The surface this binder covers, on an ABC transporter ATP-binding protein from Corynebacterium, combines a mostly nonpolar loop, a short strand and several helices, with charged side chains along its margins. The binder, a 69-residue miniprotein, meets it with two helices and the loop that follows them.

Target sequence: MLELTNVTVSFQDGEERRTVLDNINFTAQPGQLTFIVGESGSGKSTLLSIAAGLITPDSGTATLNGREVNDAVRRDHMGMIFQQANLISALNVRDQLLVTDHIRGIKPRKDRADELLATVGLDGLGDRDMQALSGGQRQRVGIARALMGSPELILADEPTAALDSDRSHEIVALLRRLVDEHGVACGFVTHDRSLISTTDEVFEMDEHTPSFA

Starting binder: MYEALVRILRIILKIFEEKGKFDEVVEEIEDFYPWLYFHFGDDEDDPEEFFELFKKLLKELIKEFKKKR

All structures and effects described here are computed predictions for the interface, not measurements. Each variant is compared with the parent sequence, the best design up to that point, and edits carry forward only when a variant replaces it.

The first variant is K21->Q, in the binder's second helix, where lysine only grazes target S89 and Q131. The predicted consequence is preserved binding, and the parent sequence stays. Glutamine just brushes target A90, so the charge at this peripheral position seems to matter little.

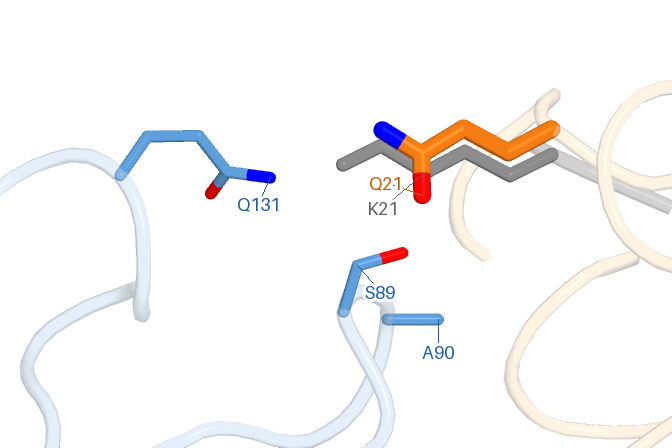
K21->Q near target S89, A90 and Q131, with the old side chain gray, the new one orange and target residues blue. The close-ups each come from a single predicted structure, whose polar contacts are dashed; a bond that most other predictions lack is treated as absent in the text.

A4->R replaces a first-helix alanine that has no steady contact with the target. Predicted binding remains comparable, and the edit is set aside. The arginine lies against target R75, where repulsion between like charges may cancel the added packing. Binder I15 also loses touch with target A90.

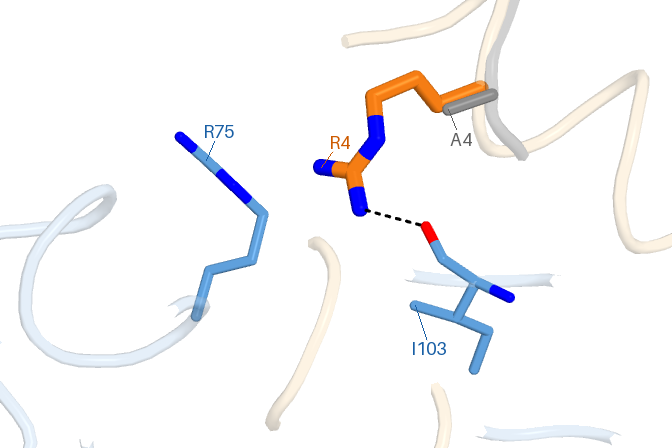
A4->R, with target R75 and I103.

D31->A + F38->M alters two second-helix residues. The backbone of D31 hydrogen-bonds to target N86, while F38 packs against target R74, M78, G79 and M80 and bonds to R74 through its backbone. The computed verdict is a severely impaired binder, which is discarded. The model cannot place it reliably on the target. Alanine could in principle keep a backbone bond, so suspicion falls on the lost ring, though neither edit is isolated.

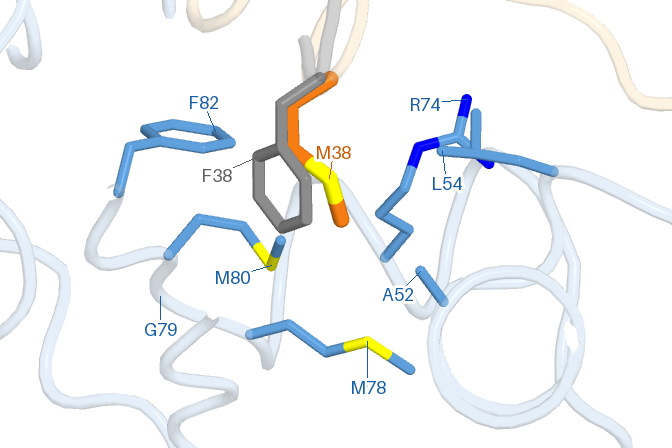
F38->M, with target R74, M78, G79 and M80.

F32->I + F38->L makes two aromatic residues aliphatic: F32, which rests on target I88, and F38, which lies against the target strand. Given these edits, the variant is expected to fall far short of the parent sequence, and is dropped. Again no trustworthy bound arrangement emerges. Branched side chains may be poor substitutes for flat rings here, but either edit could be responsible.

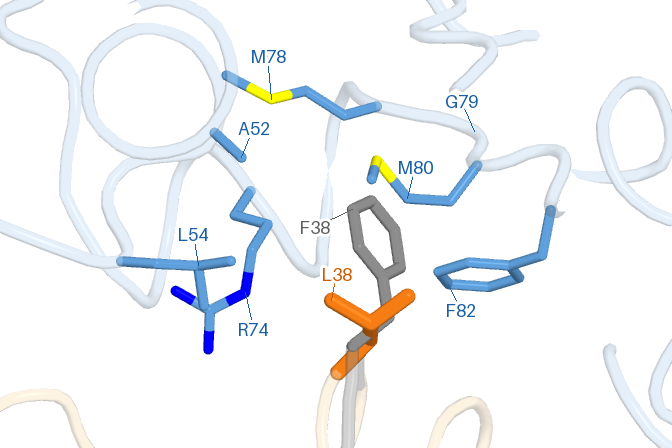
F38->L, with target R74, M78, G79 and M80.

I8->V shortens a first-helix residue that packs against target H102 and I103. In its presence, modelled binding appears enhanced, and this variant becomes the parent sequence. Valine keeps both partners, so the contacts do not explain the gain; the smaller side chain may simply fit more comfortably.

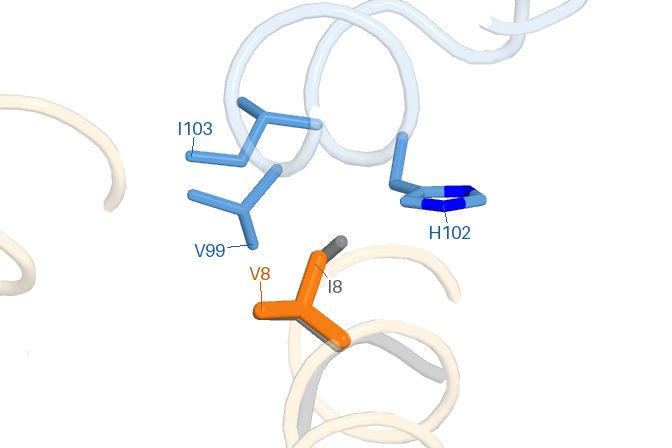
I8->V, with target V99, H102 and I103.

F38->W enlarges the ring that, in the new parent sequence, touches target A52 as well as R74 and M78 through M80. The predicted consequence is weakened binding, so phenylalanine stays. Tryptophan keeps the other contacts but loses A52. Binder H39 gains a backbone bond to target R75, while binder V8 leaves target H102. The larger ring probably shifts the binder, suggesting that this site selects for shape as well as aromatic character.

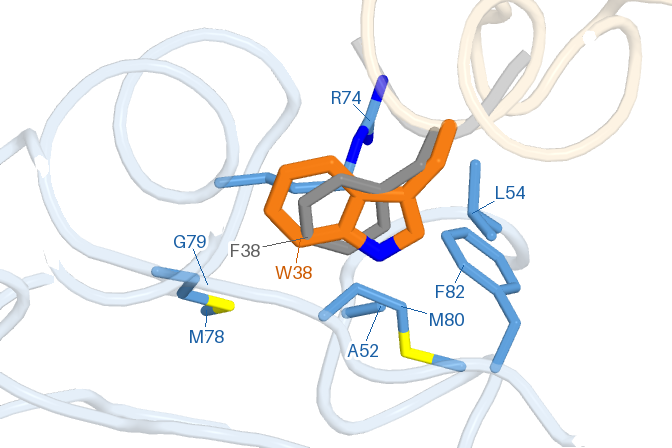
F38->W, with target A52, R74, M78, G79 and M80.

D31->N + F32->M changes the neighbors that hold target N86, by a backbone bond, and target I88, by packing. Predicted binding deteriorates, and the pair is not kept. Both contacts survive, leaving no obvious cause. Flexible methionine may cover I88 less well than a ring does, or the lost aspartate charge may matter.

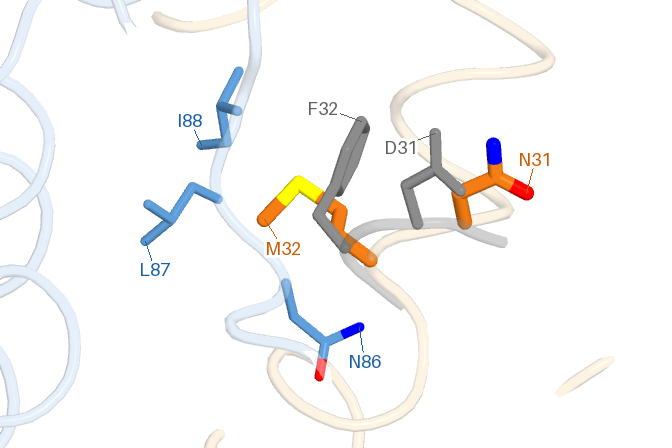
F32->M and D31->N, with target N86, L87 and I88.

I12->W + F38->V enlarges a first-helix residue that touches target I88 and shrinks the one against the target strand. The modelled verdict is an impaired binder, and the parent sequence stands. W12 additionally reaches target V99, H102 and I103, hydrogen-bonding to H102. V38 keeps target R74 and M80 and picks up F82, but gives up A52, M78 and G79. Binder K19 also switches its salt bridge from target D129 to D95. The new contacts apparently fail to repay those lost, although the two edits cannot be judged separately.

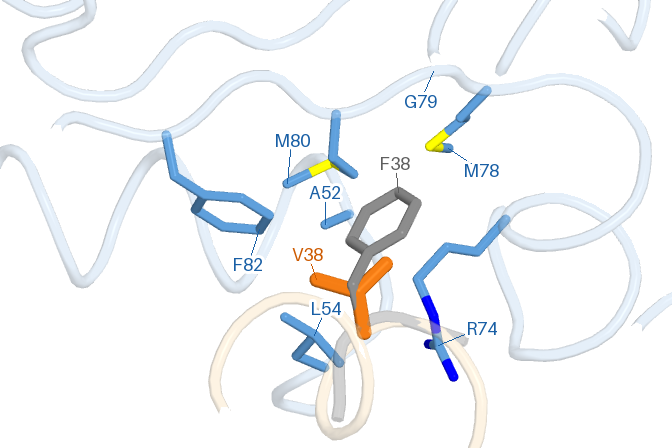
F38->V, with target A52, R74, M78, G79, M80 and F82.

I12->F + F32->M changes two residues that both pack on target I88. Given this pair, the variant is expected to bind less well than the parent sequence, which is retained. Both new residues still touch I88, F12 adds target V99, and binder K19 gains a bond to the backbone of target A90. Methionine at 32 is common to two losing variants and is a plausible cause, though crowding by F12 is also possible.

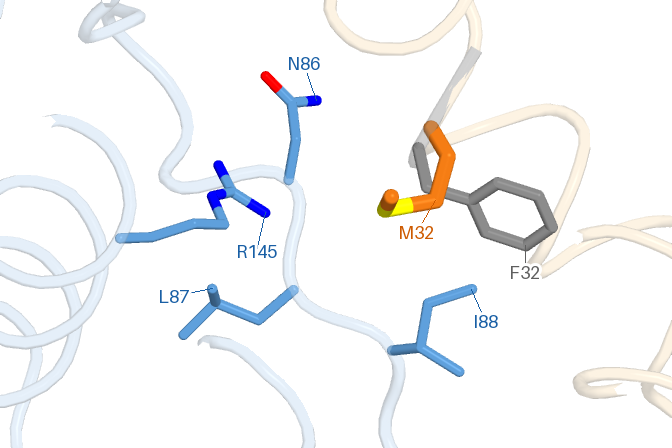
F32->M, with target N86, L87, I88 and R145.

W35->F + D42->S edits the second helix and the loop after it. W35 packs among target F82, V99, I103 and R145, while D42 sits near the like charge of target D71. With these edits, predicted binding appears enhanced, and both enter the parent sequence. F35 keeps those partners and adds target T100, and S42 hydrogen-bonds to D71. Binder K19 and H39 also gain bonds to target A90 and R75, respectively. A better-seated ring and relief of repulsion are both credible reasons, and their shares are unknown.

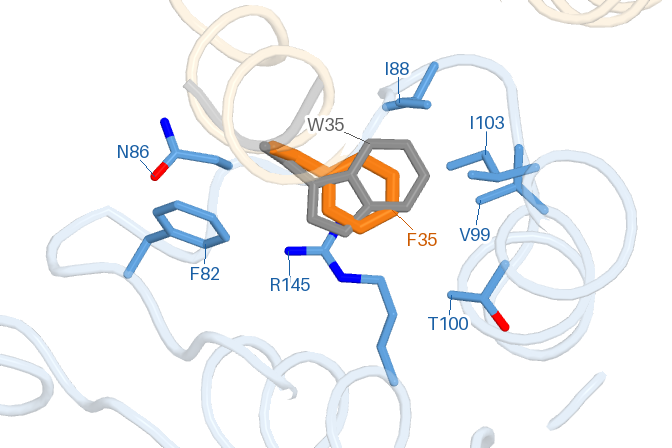
W35->F, with target F82, V99, T100, I103 and R145.

I11->V + I12->V trims two first-helix residues that touch target H102 and I88, respectively. The computed consequence is weakened binding, so both isoleucines remain. The valines keep the same partners, and binder R7 gains a bond to the backbone of target I103. The packing is perhaps looser: the trimming that suits position 8 does not carry over to this pair.

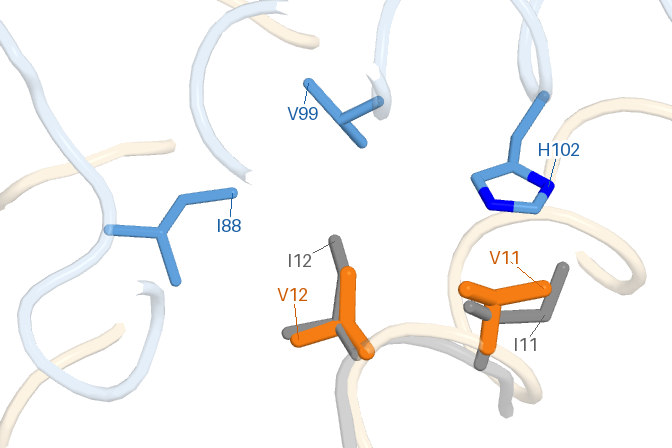
I12->V and I11->V, with target I88, V99 and H102.

I15->L moves the branch point of a first-helix side chain lying on target A90 and L91. Predicted binding remains comparable, and the parent sequence is unchanged. Leucine touches only L91, and binder K19 loses its bond to A90. This edge of the interface seems to tolerate small changes in nonpolar shape.

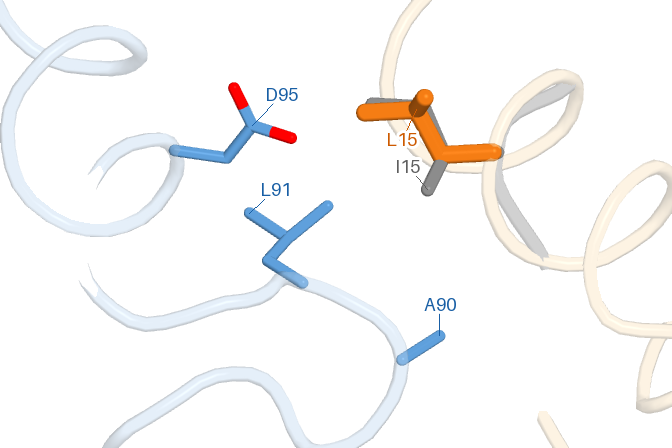
I15->L, with target A90, L91 and D95.

E28->T + D43->E alters a second-helix glutamate that hydrogen-bonds to target S89, and a loop aspartate that packs on target L54 and I55, bonds to T56 and lies near D71. The predicted verdict is an equivalent binder, which is not adopted. T28 scarcely reaches S89. E43 keeps L54 and T56 but leaves I55 and D71, and binder H39 loses its bond to target R75. Reduced repulsion may offset the losses, or these contacts may count for little.

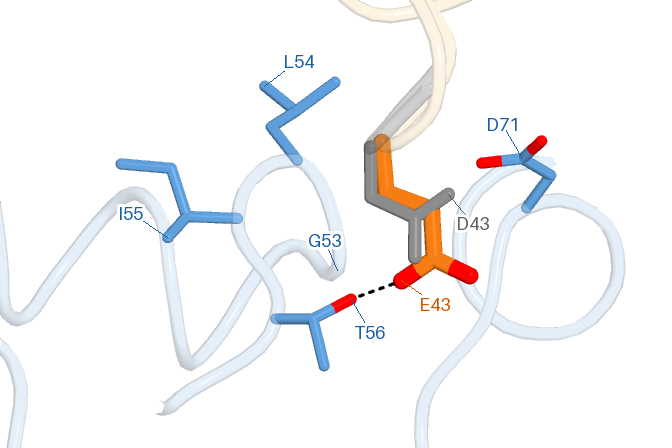
D43->E, with target L54, I55, T56 and D71.

A4->R + F32->Y pairs a position lacking steady target contact with the ring on target I88. Given these edits, the variant is expected to surpass the parent sequence, and takes its place. R4 now packs on target I103 and G105 and hydrogen-bonds to the backbone of I103 and R104, while Y32 stays on I88. Backbone carbonyls suit arginine better than the positive R75 it met before, which may explain the gain. However, A4->R alone made little difference in an earlier background, so tyrosine or the intervening edits may contribute.

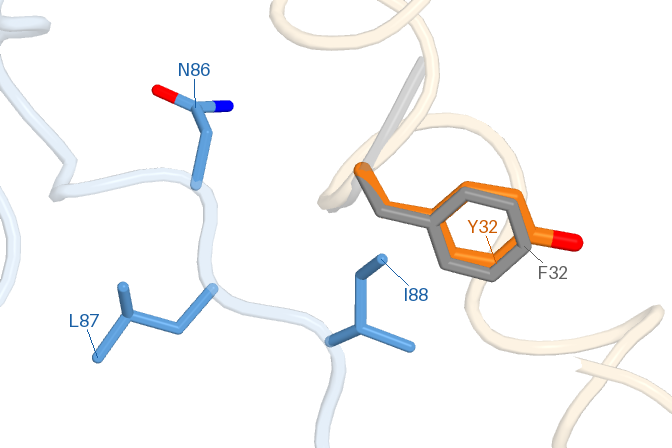
F32->Y, with target N86, L87 and I88.

I29->T + F40->L changes two second-helix residues: I29 has no steady target contact, and F40 packs on target I103. In their presence, modelled binding appears greatly diminished, and the variant is rejected. L40 hardly reaches I103, and T29 remains away from the target. Binder R4 loses its packing on target I103 and its bond to R104, returning to R75, which binder M1 no longer touches. The F40 ring may organize this corner, although a polar residue at 29 could also disturb the binder's own fold.

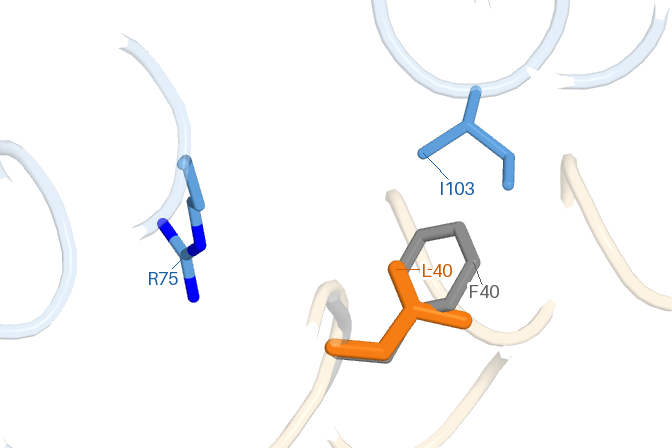
F40->L, with target R75 and I103.

The best design carries A4->R + I8->V + F32->Y + W35->F + D42->S and is predicted to bind far better than the starting binder, with a confidently modelled interface.

Final binder: MYERLVRVLRIILKIFEEKGKFDEVVEEIEDYYPFLYFHFGSDEDDPEEFFELFKKLLKELIKEFKKKR

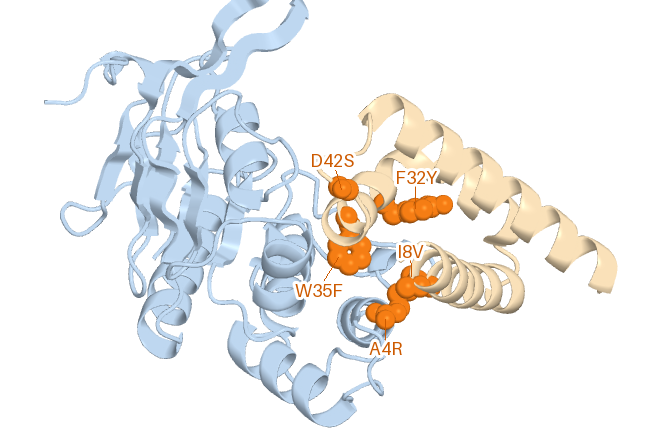
The final complex, with the target pale blue, the binder pale orange and side chains that differ from the start shown as orange spheres.

For this target, the predictions favor a row of moderately sized aromatic rings on the binder's second helix: tyrosine or phenylalanine at 32 on target I88, and phenylalanine at 35 between target F82 and I103, at 38 against target R74 through M80, and at 40 on target I103. On the first helix they favor valine at 8 and isoleucine at 11 and 12, covering target H102, I103 and I88. At the margins they favor an arginine at 4 that can reach the target backbone at I103 and R104, and a neutral hydrogen-bonding residue at 42 facing target D71. Binder positions 15, 21, 28 and 43 appear more forgiving.

The predictions argue against tryptophan at 38, aliphatic replacements at 32, 38 or 40, resizing position 12, and placing like charges beside target D71 or R75. Only the preferences for valine over isoleucine at 8 and phenylalanine over tryptophan at 38 are established by single edits; the others rest mainly on paired edits and are less certain.